Student: This minibinder covers a largely helical surface, rich in aromatic and aliphatic side chains, on a Chitinophagaceae co-chaperone DjlA N-terminal domain-containing protein.

The target is: MRSFYNQATPTLTPIAPFSYVPSNEHAAWFAIAYTIACINGDISEEARKTFCKLITSKSFFSGHQTLDYFFELKKISDLLPPKEIIRAAARLINPENAPTLFCIIVEILLTKGYLTRKEENLLDYLSLRLALDDNLTDKITEVLLIKNKGNWIS

The starting binder is: MDDRREEIIKLLKEAYEETGSVSEDEIEEFAEEFLDKVEERGYEDMPLDEALLFGSNFISEKARAQQ

A model of the two together, with the target as the first chain:
Amino acid sequence: MRSFYNQATPTLTPIAPFSYVPSNEHAAWFAIAYTIACINGDISEEARKTFCKLITSKSFFSGHQTLDYFFELKKISDLLPPKEIIRAAARLINPENAPTLFCIIVEILLTKGYLTRKEENLLDYLSLRLALDDNLTDKITEVLLIKNKGNWIS
Amino acid sequence: MDDRREEIIKLLKEAYEETGSVSEDEIEEFAEEFLDKVEERGYEDMPLDEALLFGSNFISEKARAQQ
């Protein structure tokens, strides 16, 4: 474990010429979920429908116009690769909410009942950026794989 | 152009046709407002599923704000 040696200075983080900062945590949630469900690769109609259902069913978004978050995201989606959007948005996610967000993302990806290697890699990246414990994310993924294994059968 | 707009409004009305806190006239009014905002920003071509998602959320939140 490496703790830091750091005489540092509180402002060593460089400021990029263009930086994406979602307007609030709700915008950050939306940006991560939409980017994963709708922008990154061959997103199926079913994954998009699952995203819609999960977002509208959460009281977290009550009192919020998701269209405004969509417009905010679309202003930068052509300027940043998806991983940069996820990295920037993850910084605004309250640690108490991070496991819930991860669950939602896994469920979106598991609409078809399995995860591809590309999707597994994306989930690893998301877990890293949300600072989630591997034991926890392994349990979440295992449970949701079990839940969704027979999506068409039952 | 007008056909797609009418189709979206029809589908949003069908989604709310069950009894609820939103009348059919309010649904149509809010759907028109939603579509105006989308067209103003140049996203009138968004996939139908996304239009229904954002339209439904828009209508629900507009109706909620009037309570």

How do they meet?

Tutor: The binder's third helix supplies most contacts, while its second helix lies against target L67 and F71. Every structure and outcome here is computed, with nothing measured. Residues are the binder's unless I assign them to the target.

Student: With the starting binder as the current lead, what does R41D/E61R/R64W do to binding?

Tutor: Predicted binding drops sharply. R41 originally rests on target F71, E61 hydrogen-bonds to the backbone of target G63, and R64 grazes that loop. The variant cannot be placed reliably, so its contacts are unknown.

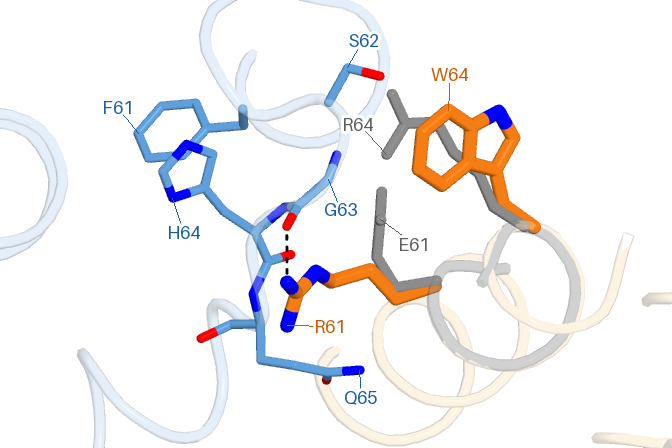
E61R and R64W near target S62, G63 and Q65, with old side chains gray, new ones orange and target residues blue. In every panel, a dashed line is a polar contact in that particular model; the description keeps to bonds found in a majority of the models.

Student: Does V38I/L53F/E61P retain, exceed or fall short of the current lead's binding?

Tutor: It falls far short in the prediction, with no dependable pose. In the lead, V38 touches target L67 and L53 meets target F51 and C52. Proline may disrupt the third helix, but no substitution is isolated.

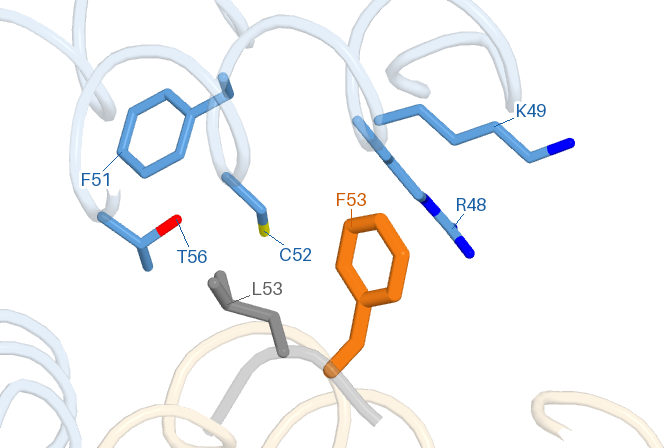
L53F beside target R48, F51 and C52.

Student: Is F34L/F58L an upgrade or a downgrade?

Tutor: A large predicted downgrade. F34 covers target L67 and F58 meets target Q65. The smaller leucines may fill less space, though the modelled complex is too uncertain to tell.

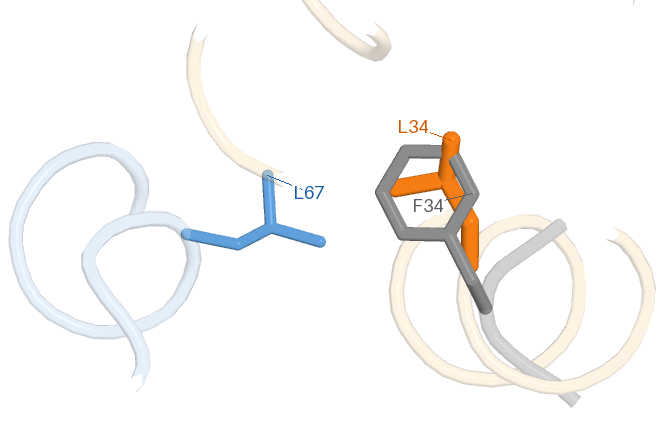
F34L beside target L67.

Student: What happens with K37L/F54I?

Tutor: Modelled binding decreases, so the starting binder stays. L37 settles against target L67, but I54 keeps only target F30 and L67, giving up T66 and F70. That loss may outweigh the gain.

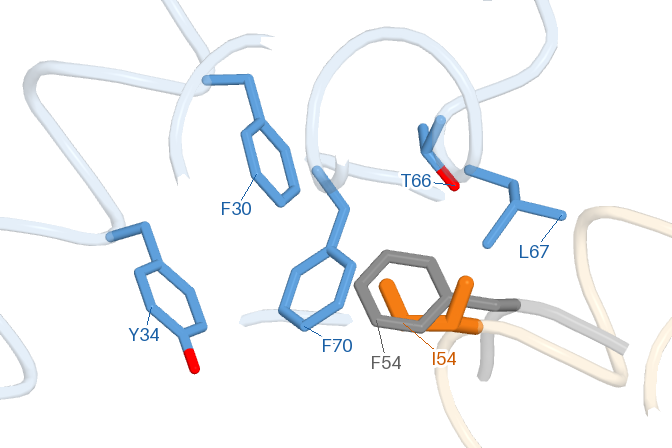
F54I among target F30, T66, L67 and F70.

Student: How does E18D/D49S/N57M compare with the current lead?

Tutor: It exceeds it in predicted binding and becomes the current lead. The pose shifts, and M57 trades asparagine's hydrogen bonds to target T66 for packing across target F51, C52, I55, T56 and T66. S49 removes a negative charge near target E45, while position 18 makes no lasting contact. Both nonpolar burial and reduced repulsion could contribute.

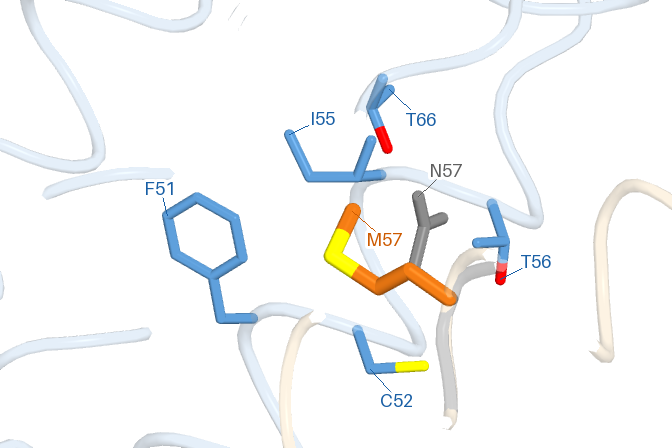
N57M near target F51, C52, I55 and T56, with the old binder laid onto the new pose.

Student: Is L53V/E61R/R64E a step up or down?

Tutor: A long step down, as modelled. L53 reaches target Y34, R48, F51 and C52, whereas the shorter valine keeps only R48. Hydrogen bonds from E61 to target T66 and from R64 to target T56 also go, and R61's new backbone bonds apparently cannot compensate.

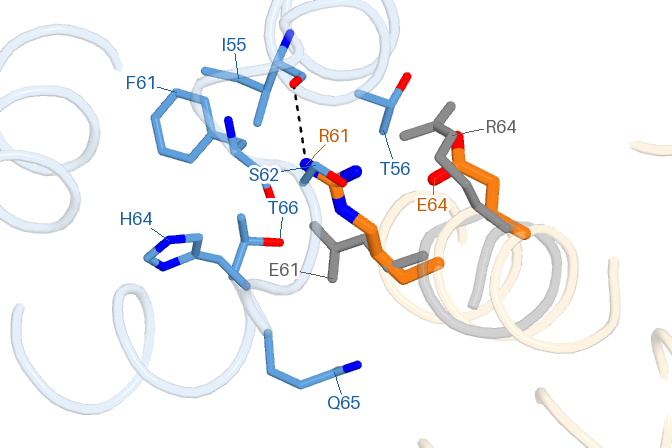
E61R and R64E near target T56, F61 and T66.

Student: What does F54V alone do?

Tutor: Predicted binding increases, making this the current lead. Phenylalanine contacts target F30, Y34 and F70; valine keeps just F70, but M57 now reaches target F30. Perhaps the smaller residue lets its neighbors seat better.

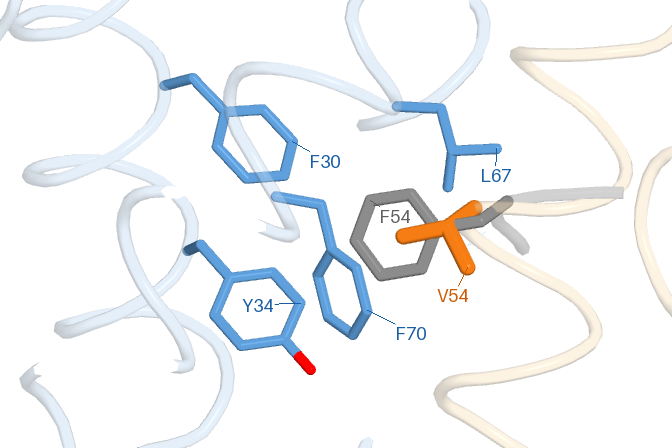
F54V among target F30, Y34 and F70.

Student: Does M57N/E61T/R64T retain that binding?

Tutor: It is predicted to fall far short. N57 hydrogen-bonds to target T66 but abandons target F30, C52, I55 and T56. Both threonines lose their predecessors' hydrogen bonds, probably for lack of reach.

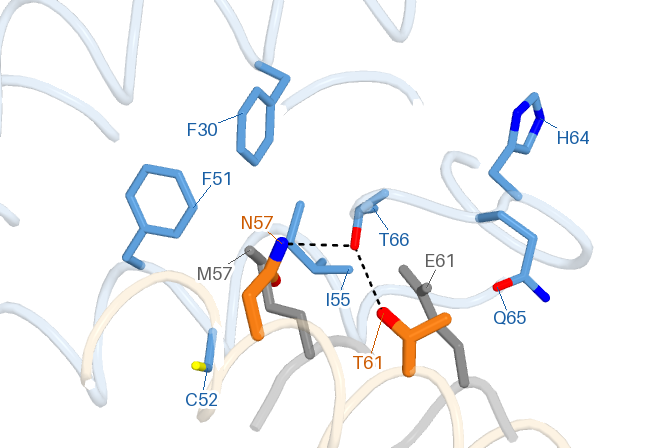
M57N and E61T near target F30, I55 and T66.

Student: Upgrade or downgrade for L53K/M57L?

Tutor: A predicted downgrade. K53 leaves leucine's partners for target A37 and the D42 backbone, while L57 misses target F30 and T56. A charge may suit leucine's partly aromatic niche poorly, though either substitution could be responsible.

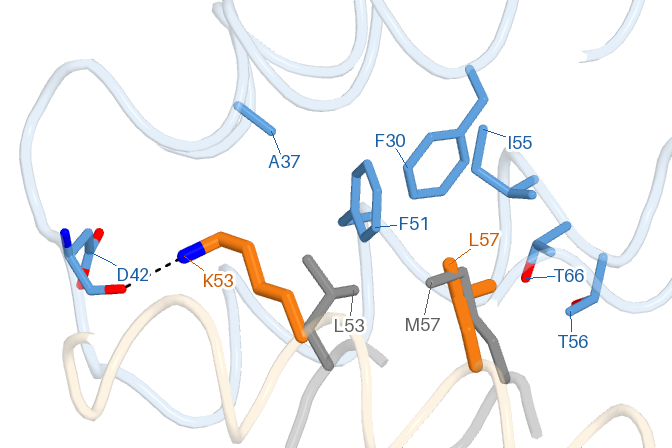
M57L and L53K near target F30, A37, D42 and F51.

Student: What happens to binding with L53P/S56T?

Tutor: It drops steeply in the model. P53 loses target Y34, F51 and C52, and proline, lacking a backbone amide hydrogen, may distort the helix. T56 gains a hydrogen bond to target R48, seemingly too little in return.

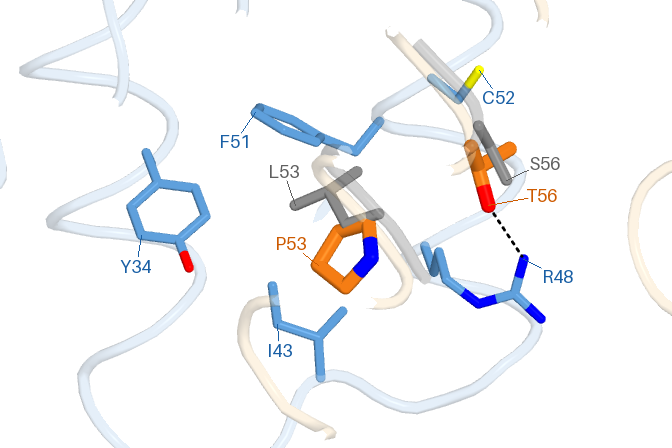
L53P and S56T near target Y34, R48 and C52.

Student: Does F34W match, beat or trail the current lead?

Tutor: Its predicted binding trails far behind. Either ring rests on target L67, but M57 loses target C52 and I55. The bulkier tryptophan may displace the neighboring helix.

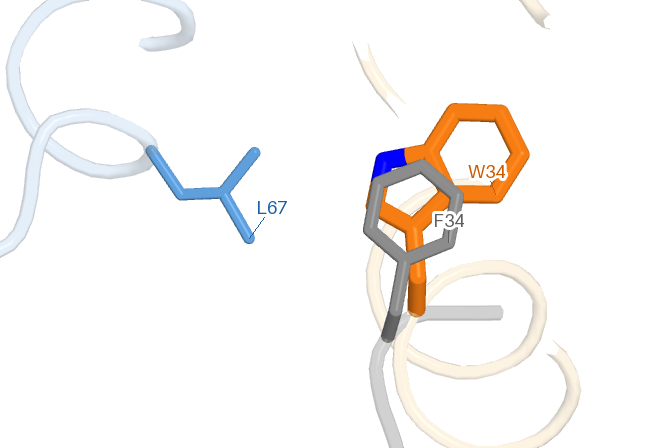
F34W beside target L67.

Student: Would S56T/E61Q be an upgrade or a downgrade?

Tutor: Neither; the prediction is a sideways move, so the lead stands. T56 packs against target C52 as M57 loses it, and Q61 preserves the hydrogen bonds to target T66. The changes seem to balance.

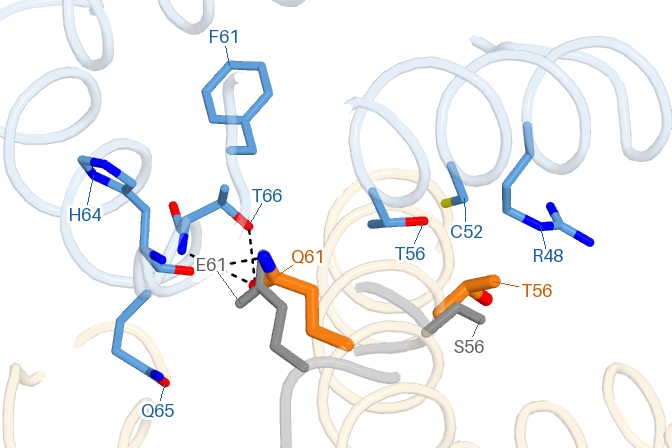
E61Q and S56T near target C52, H64 and T66.

Student: How does binding respond to F58M?

Tutor: It is expected to decrease. Phenylalanine sits against target L67, which methionine only brushes, and M57 loses target T56. The rigid ring probably fills this space better.

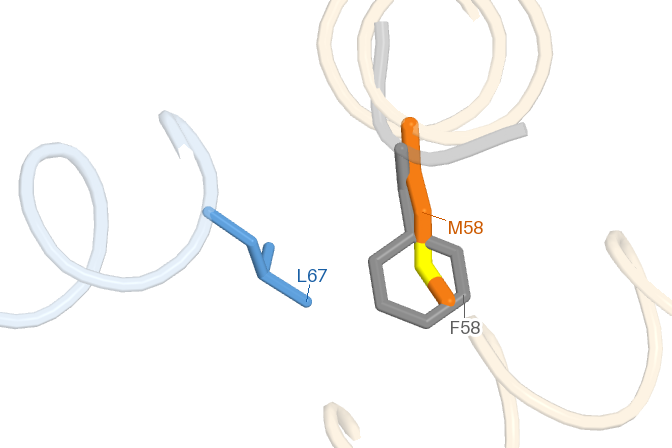
F58M beside target L67.

Student: Where does K37E/S49N stand against the current lead?

Tutor: It retains the predicted binding without replacing the lead. E37 keeps target L67 but loses F71, and N49 hydrogen-bonds to target D42 just as serine does. The charge reversal appears tolerable in this pairing.

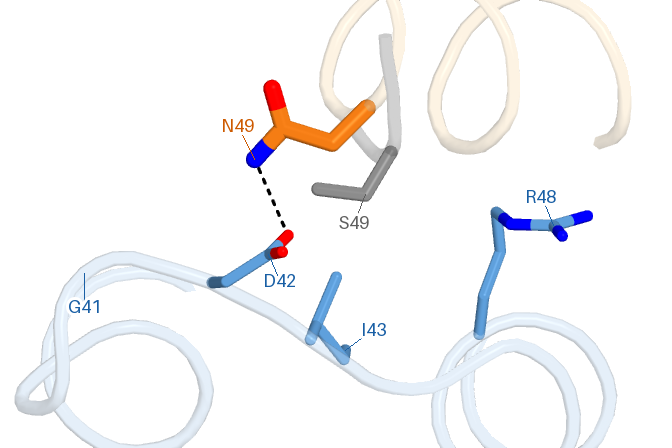
S49N near target D42 and I43.

Student: Is R41Q/E50I a move up or down?

Tutor: Up, by prediction, and it becomes the current lead. I50 gives up glutamate's hydrogen bond to target Y34, yet keeps packing there and on target C38, adding G41, D42 and F70. Q41 still meets target F71. A nonpolar residue plausibly suits this patch better than a charge, though the substitutions are not separated.

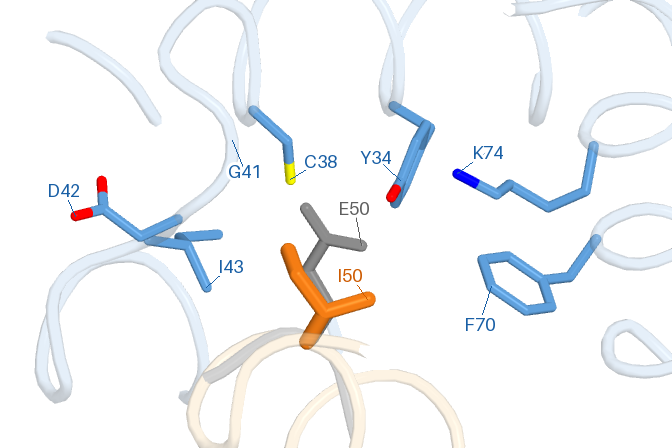
E50I among target Y34, C38, G41 and F70.

Student: What happens with E61Q by itself?

Tutor: Computed binding stays about level, and E61 remains. Glutamine also hydrogen-bonds to the side chain and backbone of target T66, suggesting that those bonds matter more than the charge.

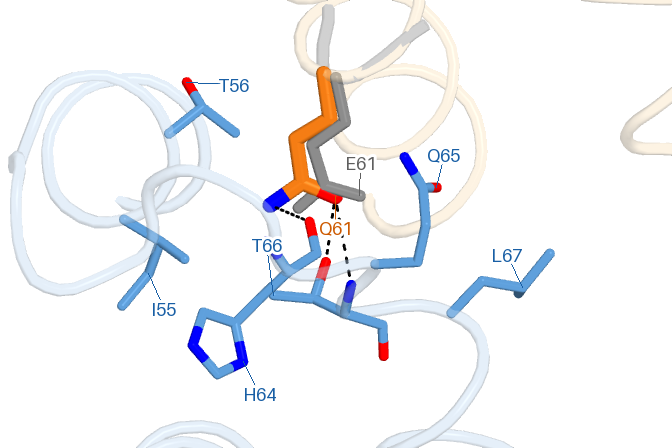
E61Q near target H64, Q65 and T66.

Student: Does Y43L/M57I/E61Q exceed, retain or fall short of the lead's binding?

Tutor: It retains it in the model, leaving the lead unchanged. L43 keeps target F71 and K74, and Q61 still bonds to target T66. I57 loses target F30, F51 and T56 but holds C52 and I55, which may suffice here.

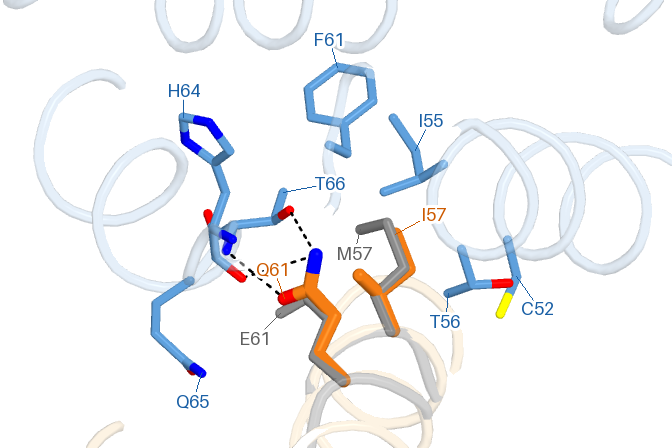
M57I and E61Q near target C52, I55 and T66.

Student: Is I50V/M57V an upgrade or a downgrade?

Tutor: A predicted downgrade. V50 loses target C38, G41 and D42, while V57 loses target F30, I55 and T56. Valine is probably too short at one or both positions.

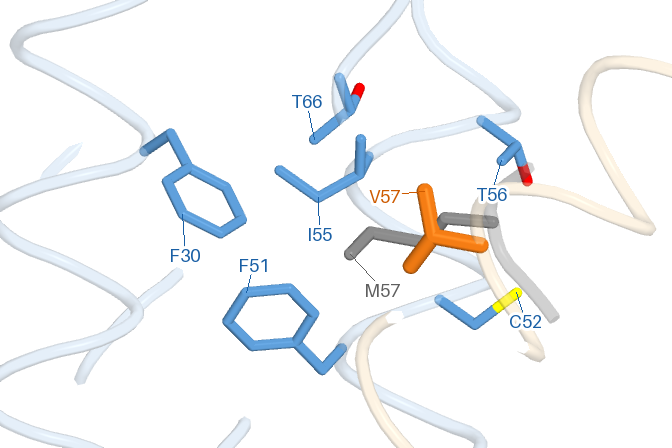
M57V among target F30, F51, I55 and T56.

Student: Which design comes out best overall?

Tutor: The one carrying E18D/R41Q/D49S/E50I/F54V/N57M. It is predicted to bind far better than the start, with a confidently modelled interface.

Its sequence is: MDDRREEIIKLLKEAYEDTGSVSEDEIEEFAEEFLDKVEEQGYEDMPLSIALLVGSMFISEKARAQQ

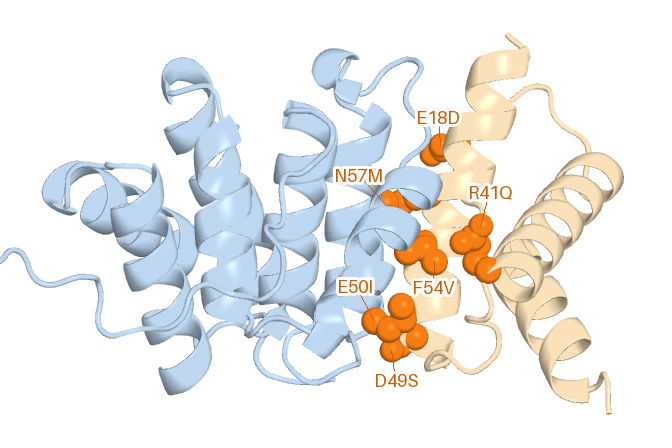
The whole final complex, target pale blue and binder pale orange, with side chains that differ from the start as orange spheres.

Student: So what does this target want from a binder?

Tutor: The predictions favor a nonpolar face on the third helix, sized to fit: isoleucine at 50 against target Y34, C38 and F70, leucine at 53 against target Y34 and F51, a compact valine at 54, and methionine at 57 reaching target F30 and I55, with isoleucine a possible alternative. They favor phenylalanines at 34 and 58 over target L67, a small neutral polar residue at 49, and glutamate or glutamine at 61 to hydrogen-bond with target T66.

They disfavor tryptophan at 34 and methionine at 58. With less certainty, because the substitutions come in groups, they also argue against proline in the third helix, replacing L53, asparagine at 57, shrinking 50 and 57 to valine, and giving up the hydrogen bonds of E61 and R64.